Nanobody edits against a Saccharibacillus response regulator

An arginine sits near the end of one helix of the target, with small, uncharged residues beside it and a pair of glutamates about two turns back. The target is a response regulator from Saccharibacillus, possibly a single domain of it, and the binder is a 117-residue nanobody. All structures and outcomes here come from a prediction model rather than measurement and may not reflect real binding.

Target sequence: MPEQPLQVLYVEDDRSSMLLMRHIFRKKLPGIELLEAATAEEGVAIARSTFPALILTDIYLPGLDGFAMIQKMREYPETRNIPLWAVSASVMKADLDKGEQAGFERYIRKPISTRVLVALLEERLGSKKETGNEI

Starting nanobody: DVQLVESGGGVVQPGGSLRLSCVASGYTVSGNLQGWYRQAPGKEREKVAHILNRGSTHYADSAKGRFTISRDESKNTVYLQMNSLRPEDTAAYYCRAYDISSLEEYWGQGTLVTVSS

Modelled complex:
Amino acid sequence: MPEQPLQVLYVEDDRSSMLLMRHIFRKKLPGIELLEAATAEEGVAIARSTFPALILTDIYLPGLDGFAMIQKMREYPETRNIPLWAVSASVMKADLDKGEQAGFERYIRKPISTRVLVALLEERLGSKKETGNEI
Amino acid sequence: DVQLVESGGGVVQPGGSLRLSCVASGYTVSGNLQGWYRQAPGKEREKVAHILNRGSTHYADSAKGRFTISRDESKNTVYLQMNSLRPEDTAAYYCRAYDISSLEEYWGQGTLVTVSS
């Protein structure tokens, strides 16, 4: 276990959504550092520099969308194994199938439920390992 | 063409300080990501520090508390202030720059730091 906190990257162009996520992490997930990106391009750059444990990305982004982002992440050996969760307002089954084929590990429906998100993140990231873990 | 030129390396006694500079041309430091890496003889290159496009900084455990990454956007320059230097800090230090808009990364040629006991 590295001595640095686990990092989660959130890619979201809406400022209000980003502020909500920042609040959730500060209050409910203080052991996890939130990294922020407003575009898929910014997100790819940050991921290639920081190697976050998980990426949450809005599917509908200006410019490169969430599908293009996961495709770009797969092009680089250092980022191809980083899990990505898609965030979407409302999805048909066909959209879920398309995302699974693109390689998203999970979908989170907007509006984001704080309780559900925190539970999913704690389950996925093994939150107990970041404190006092003597790797 | 993008060019990163490191300077500020040299020979210093343990406990000393050095300030590394990385001057960029053909690439804008503001709004992009930069970092410092090092490689000691016979070892793999390792990250020392990075600064993200929005200004947050992160350090390797070996550097935390002793090294500070910063940038001066008006000079298009990235710095690494290294204090309390130890013999194990001896390495070639490389500037890394990432351009968000092009998705390209660039590396300098390195500057040598030797901490002799």

Numbering runs sequentially along each chain, with no antibody scheme. Every edit is in the binder, and each variant is built from the parent, the best design so far. The starting design has no reliable pose on the target.

The variant with isoleucine in place of Leu33, tyrosine in place of Leu52 and tryptophan in place of Tyr98 is a drop, predicted to bind worse. These edits touch each of the CDR loops, but neither design docks convincingly, so contacts cannot explain the loss.

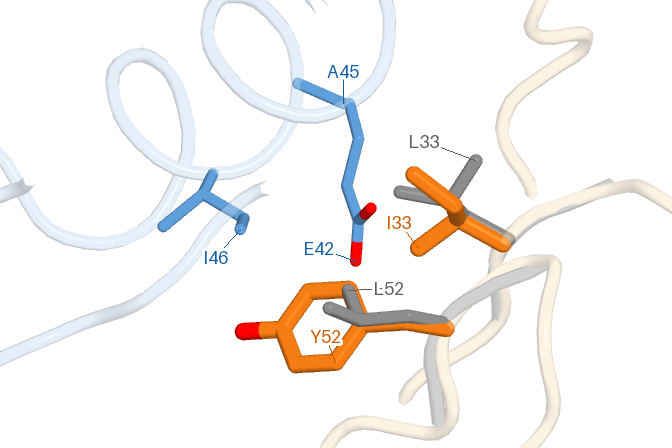
Edits at binder 33 and 52 near target Glu42, Ala45 and Ile46, with the old binder overlaid on the new pose, old side chains gray, new ones orange and target residues blue. Each close-up shows one of several predicted models, with close polar atoms joined by dashes; the text follows the consensus of the predictions, so the two can differ.

With methionine in place of Leu52, valine in place of Asn53 and leucine in place of Arg54, the binder may well hold the target less tightly than the parent, the model suggests. This stretch of CDR2 becomes wholly hydrophobic, and its placement stays uncertain.

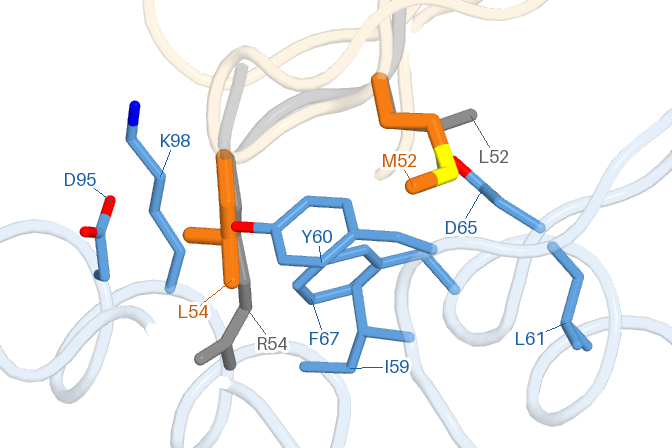
Binder Met52 and Leu54 near target Tyr60, Leu61 and Phe67, with the old binder overlaid on the new pose.

Leucine in place of Asp99, with valine in place of Ile100, is expected to lower affinity. CDR3 loses a charge and a methyl group, again without a dependable pose to interpret. The starting design remains the parent.

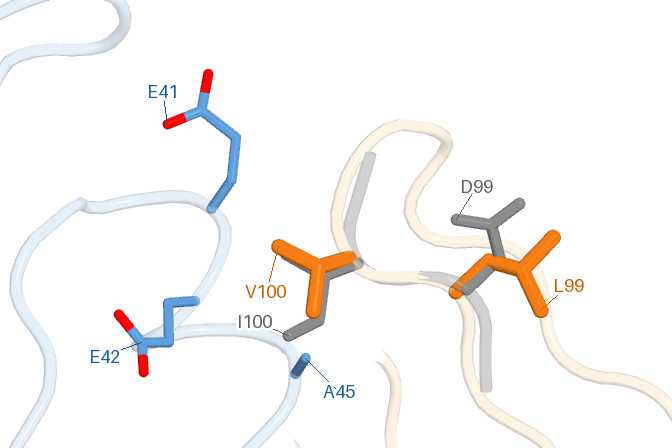
Binder Leu99 and Val100 with target Glu41, Glu42 and Ala45.

The variant with serine in place of His50 is predicted to be the stronger binder and becomes the parent. It settles into a pose, with this CDR2 serine just brushing target Ser49. So light a contact suggests that the benefit comes from removing a bulky ring and letting the surfaces meet.

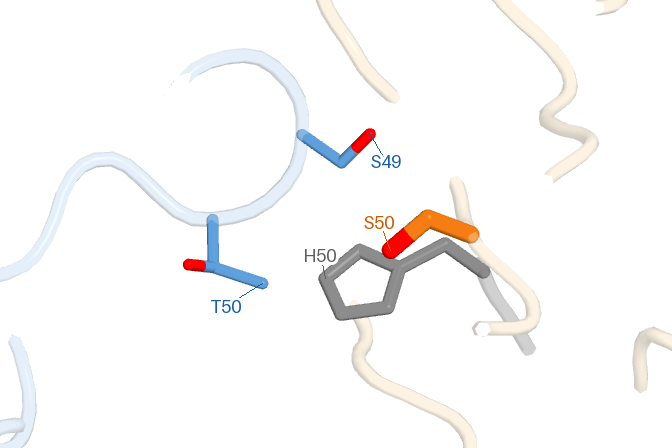
Serine in place of binder His50, with target Ser49 and Thr50.

With asparagine in place of Leu33 and isoleucine in place of Arg54, the binder is expected to fall far short of the parent. Leu33 in CDR1 rests against target Ala45 and Ile46, while Arg54 forms a salt bridge with target Glu42. The variant has no reliable pose. A polar amide probably suits that hydrophobic patch poorly, but either edit could be responsible.

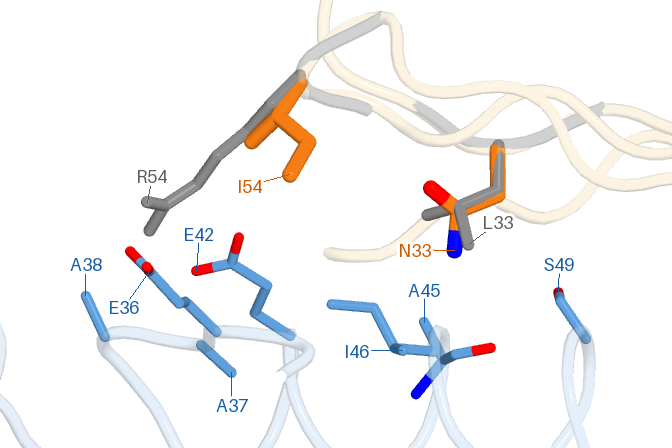
Binder Asn33 and Ile54 overlaid on the parent's pose, near target Glu42, Ala45 and Ile46.

Relative to the parent, valine in place of Leu33 and phenylalanine in place of Tyr59 make a better predicted binder, and both are carried forward. Valine stays hydrophobic but only grazes target Ala45 and Ser49, where leucine leans on Ala45 and Ile46. Phe59 in CDR2 skims target Gln4, whereas tyrosine has no lasting contact. These faint contacts do not explain the gain.

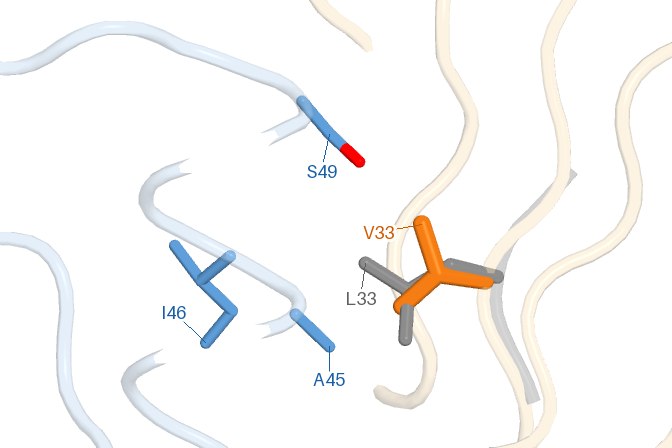
Valine in place of binder Leu33, with target Ala45, Ile46 and Ser49.

The variant with glycine in place of Arg54, valine in place of His58 and valine in place of Ile100 is a drop, predicted to bind far worse. In the parent, Arg54 pairs with target Glu36 and Glu42, His58 hydrogen-bonds to target Gln7 and lies against Thr50, and Ile100 covers target Glu41, Glu42 and Ala45. The pose becomes uncertain, and no single edit can be blamed.

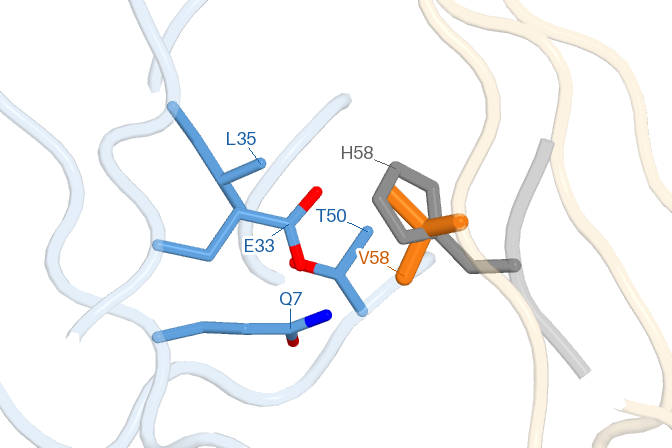
Valine in place of binder His58, with target Gln7, Glu33, Leu35 and Thr50.

With valine in place of His58, phenylalanine in place of Tyr98 and serine in place of Glu105, the binder may well hold the target more tightly, by prediction, and this variant becomes the parent. Val58 gives up the bond to target Gln7 for nonpolar contact with Leu35, keeping Thr50. In CDR3, Phe98 adds target Ser49 to tyrosine's contacts with Ala45 and Arg48, and Ser105 hydrogen-bonds to target Arg48 where glutamate forms a salt bridge.

Elsewhere, binder Val33 closes on target Ala45. Framework Tyr37 gains a bond to the target backbone at Ser49, and framework Lys47 moves its bond from there to Thr50. Binder Leu52 leaves target Thr50, and binder Arg96 lets go of target Ser49. The edits share the credit, though Val58 is evidently tolerable in this company.

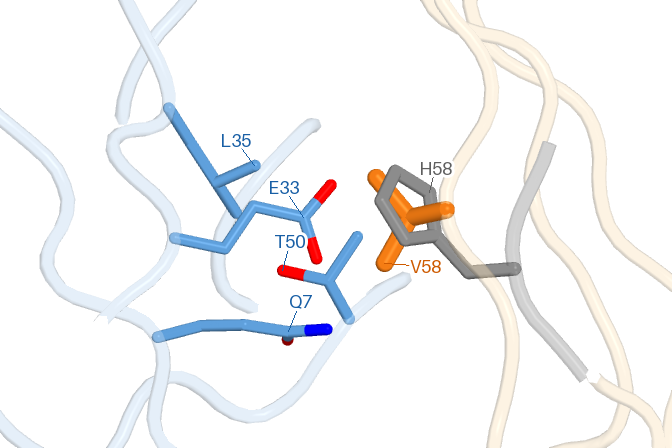
Valine in place of binder His58, beside target Gln7, Glu33, Leu35 and Thr50.

Histidine in place of Asn53, serine in place of Val58 and methionine in place of Arg96 are together expected to lower affinity sharply. In the parent, Asn53 hydrogen-bonds to target Glu42, Val58 meets target Leu35 and Thr50, and Arg96 in CDR3 forms a salt bridge with target Glu78 despite the like charge of target Arg48 nearby. With all of these altered, no trustworthy pose remains.

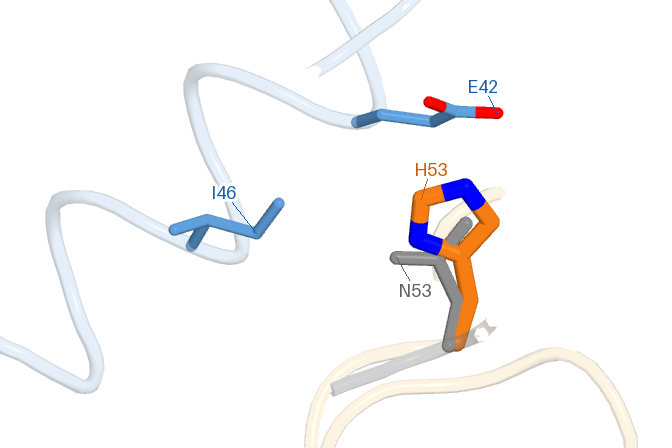
Binder His53 overlaid on the parent's pose, near target Glu42 and Ile46.

The variant with tyrosine in place of Phe59 and methionine in place of Ile100 is predicted to be much the weaker binder. Either ring at 59 only brushes target Pro5 and Gln7. Isoleucine lies against both target Glu41 and Glu42, but methionine keeps only Glu42. That makes the flexible, unbranched methionine the likelier cause, though it is not isolated.

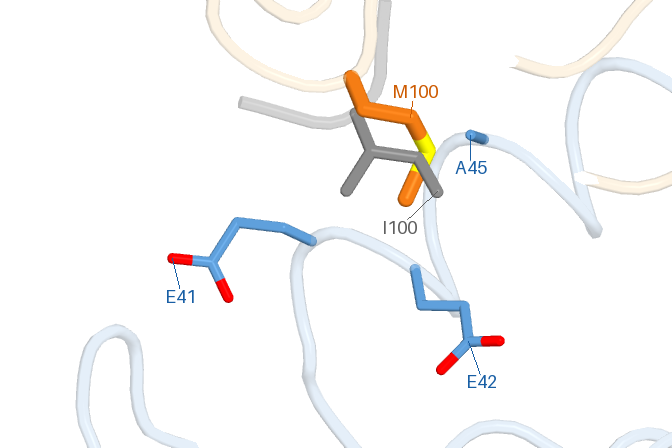
Methionine in place of binder Ile100, with target Glu41, Glu42 and Ala45.

With serine in place of Arg54 and arginine in place of Asp99, the binder is expected to outbind the parent, and both edits are kept. Position 54 loses its salt bridge to target Glu42, binder Asn53 loses its bond to the same residue, and position 99 has no lasting contact before or after. Contacts do not explain the gain, although removing an acid from a loop near target glutamates might help. The Arg54 bridge proves dispensable here.

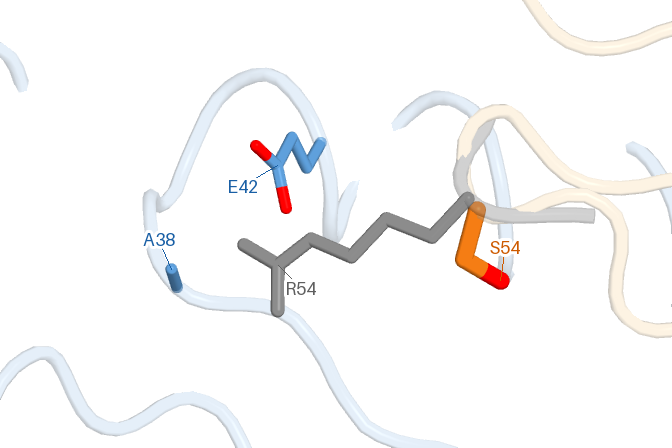
Serine in place of binder Arg54, with target Ala38 and Glu42.

Relative to the parent, arginine in place of Thr57 gives an equivalent predicted binder, so the parent stands. Both side chains only graze target Glu33, and no salt bridge forms. This CDR2 position seems too peripheral for the charge to matter.

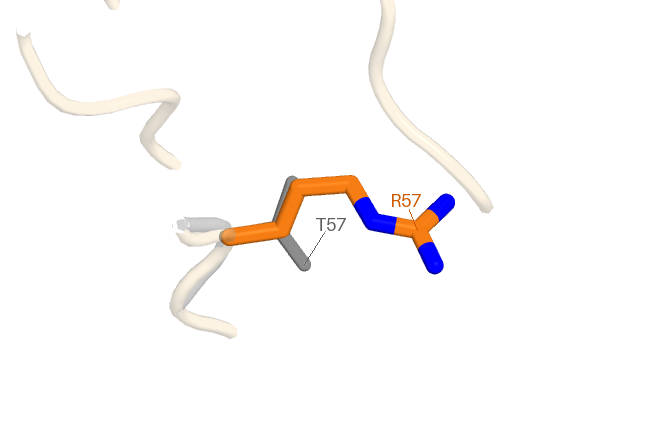
Arginine in place of binder Thr57, with no target residue close enough to draw.

The variant with asparagine in place of Arg96 is a drop, predicted to bind far worse. The short, neutral amide loses the salt bridge to target Glu78 and finds no other partner. Binder Tyr37 loses its hold on the side chain of target Ser49, and binder Lys47 leaves target Phe51, though binder Asn53 regains its bond to target Glu42. The bridge apparently outweighs any repulsion from target Arg48 and may steady the neighboring framework.

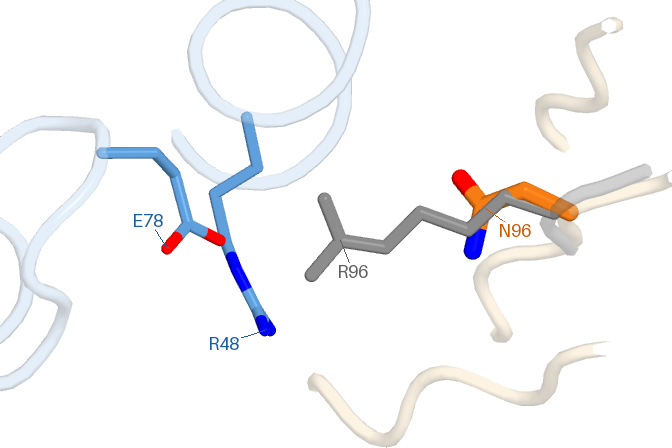
Asparagine in place of binder Arg96, with target Arg48 and Glu78.

With lysine in place of Phe98, phenylalanine in place of Leu103 and methionine in place of Ser105, the binder may well hold the target far less tightly, the model suggests, and its pose is uncertain. All of these positions engage target Arg48 in the parent. Leu103 also nestles against target Glu41, Val44 and Lys72, and its backbone bonds to target Arg48 and Tyr76. Added positive charge, crowding or the lost serine hydroxyl could each contribute.

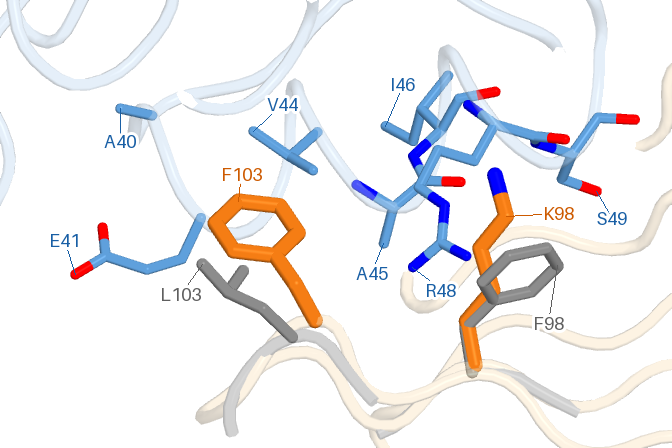
Binder Lys98 and Phe103 overlaid on the parent's pose, near target Glu41, Val44, Ala45 and Arg48.

Glutamate in place of Ile100, with threonine in place of Ser105, is expected to lower affinity greatly, and no reliable pose survives. An acid where isoleucine meets target Glu41 and Glu42 would plausibly be repelled. Threonine retains a hydroxyl like the one that bonds to target Arg48, but its own effect cannot be separated.

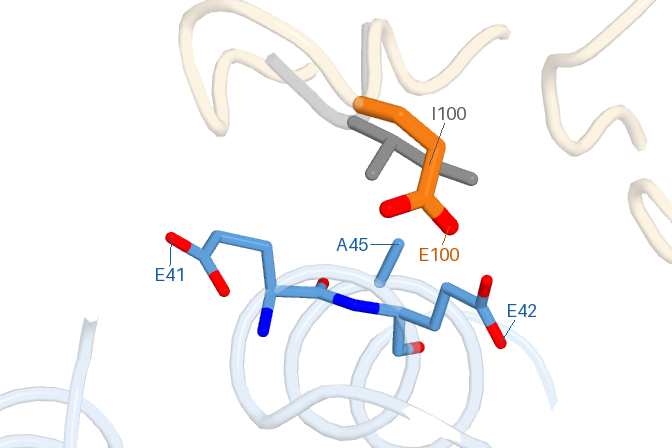
Binder Glu100 overlaid on the parent's pose, near target Glu41, Glu42 and Ala45.

The variant with leucine in place of Ile100 is predicted to be a far weaker binder than the parent. Like methionine, leucine keeps target Glu42 and loses Glu41, and the returning bond from binder Asn53 to target Glu42 does not compensate. Since leucine and isoleucine are isomers, shape seems to matter here beyond hydrophobicity.

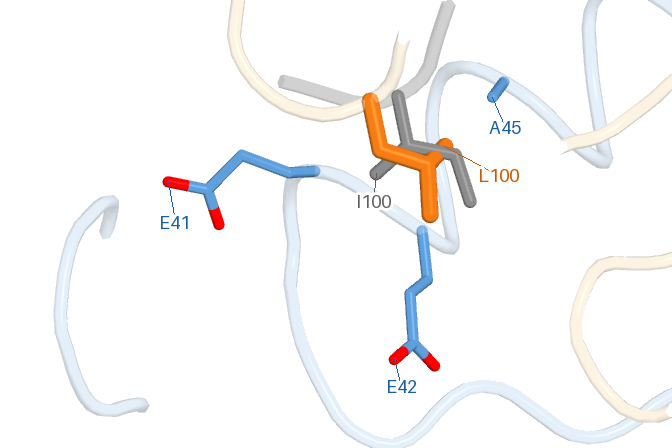
Leucine in place of binder Ile100, with target Glu41, Glu42 and Ala45.

With serine in place of Val58 and tyrosine in place of Phe98, the binder is expected to underperform the parent badly. Ser58 only skims target Gln7 and Thr50, where valine sits firmly against Thr50. Tyr98 bonds to the backbone of target Arg48 but leaves Ala45. Binder Lys47, Leu52 and Asn53 gain contacts, yet binder Tyr37 loses its bonds and packing at target Ser49. The new hydrogen bonds seem a poor trade for the earlier fit.

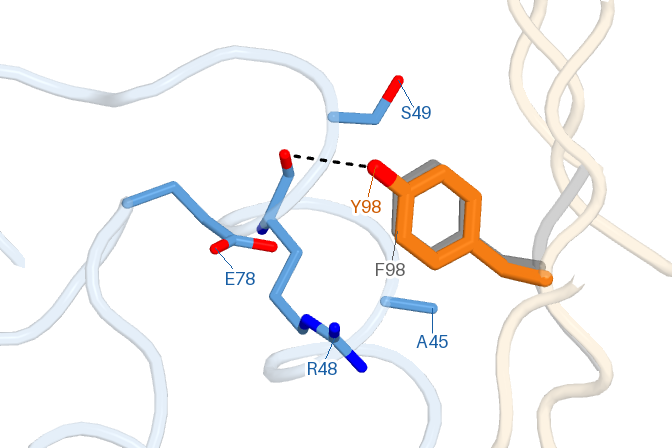
Tyrosine in place of binder Phe98, with target Ala45, Arg48, Ser49 and Glu78.

Relative to the parent, tryptophan in place of Arg96 and glutamate in place of Ser105 make a far poorer predicted binder. Trp96 lies against target Arg48 and Glu105 forms a salt bridge with it, replacing serine's hydrogen bond, but the bridge to target Glu78 is gone. The pose shifts. Binder Asn53 and Ile100 gain contacts with target Glu42 and Ala45 respectively, while binder Tyr37 comes off target Ser49. As with asparagine at 96, losing the link to Glu78 is a plausible cause.

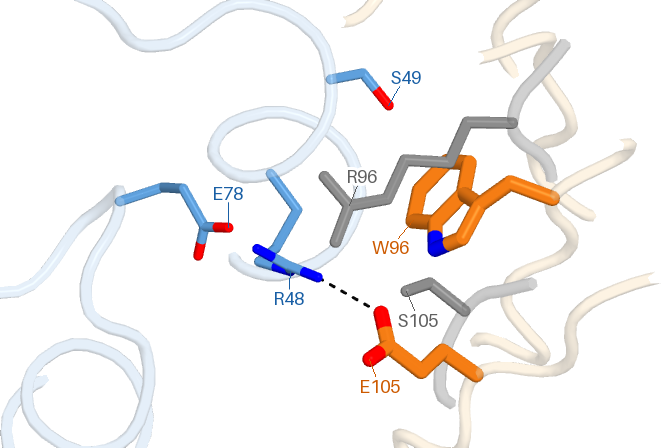
Binder Trp96 and Glu105 with target Arg48, Ser49 and Glu78.

The best design overall is the parent formed by adding Ser54 and Arg99, which also carries Val33, Ser50, Val58, Phe59, Phe98 and Ser105. It is predicted to bind far better than the start, with a confidently modelled interface.

Final nanobody: DVQLVESGGGVVQPGGSLRLSCVASGYTVSGNVQGWYRQAPGKEREKVASILNSGSTVFADSAKGRFTISRDESKNTVYLQMNSLRPEDTAAYYCRAFRISSLESYWGQGTLVTVSS

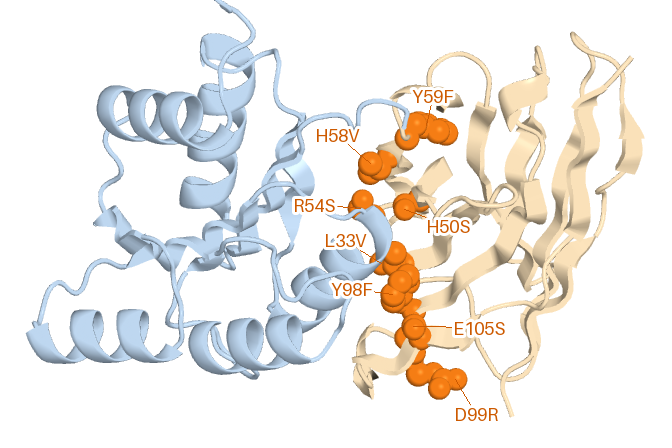
The whole final complex, with the target pale blue, the binder pale orange and side chains that differ from the start as orange spheres.

The predictions favor a binder that fits closely along the target helix from Glu41 to Thr50. On the nonpolar side, binder Val33 and Phe98 cover target Ala45, binder Leu52 meets target Ile46, and binder Val58 meets target Thr50. Binder Ile100 spans target Glu41 and Glu42, and binder Leu103 sits against target Val44. For polar contacts, the model favors a small serine at binder 50 and framework Tyr37, both bonding to target Ser49, with framework Lys47 bonding to target Gln7 and Thr50. Binder Ser105 and the Leu103 backbone hold target Arg48, and a long, positive arginine at binder 96 reaches target Glu78.

Single edits give the firmest guidance: the predictions disfavor histidine at binder 50, asparagine at 96 and even leucine at 100. Combined edits also argue, less certainly, against polar side chains at 33 and 98, serine at 58, added bulk at 103 and an acid at 100. Extra hydrogen bonds or salt bridges are not expected to pay when they come at the cost of the Arg96 bridge or the hold of Tyr37 on target Ser49.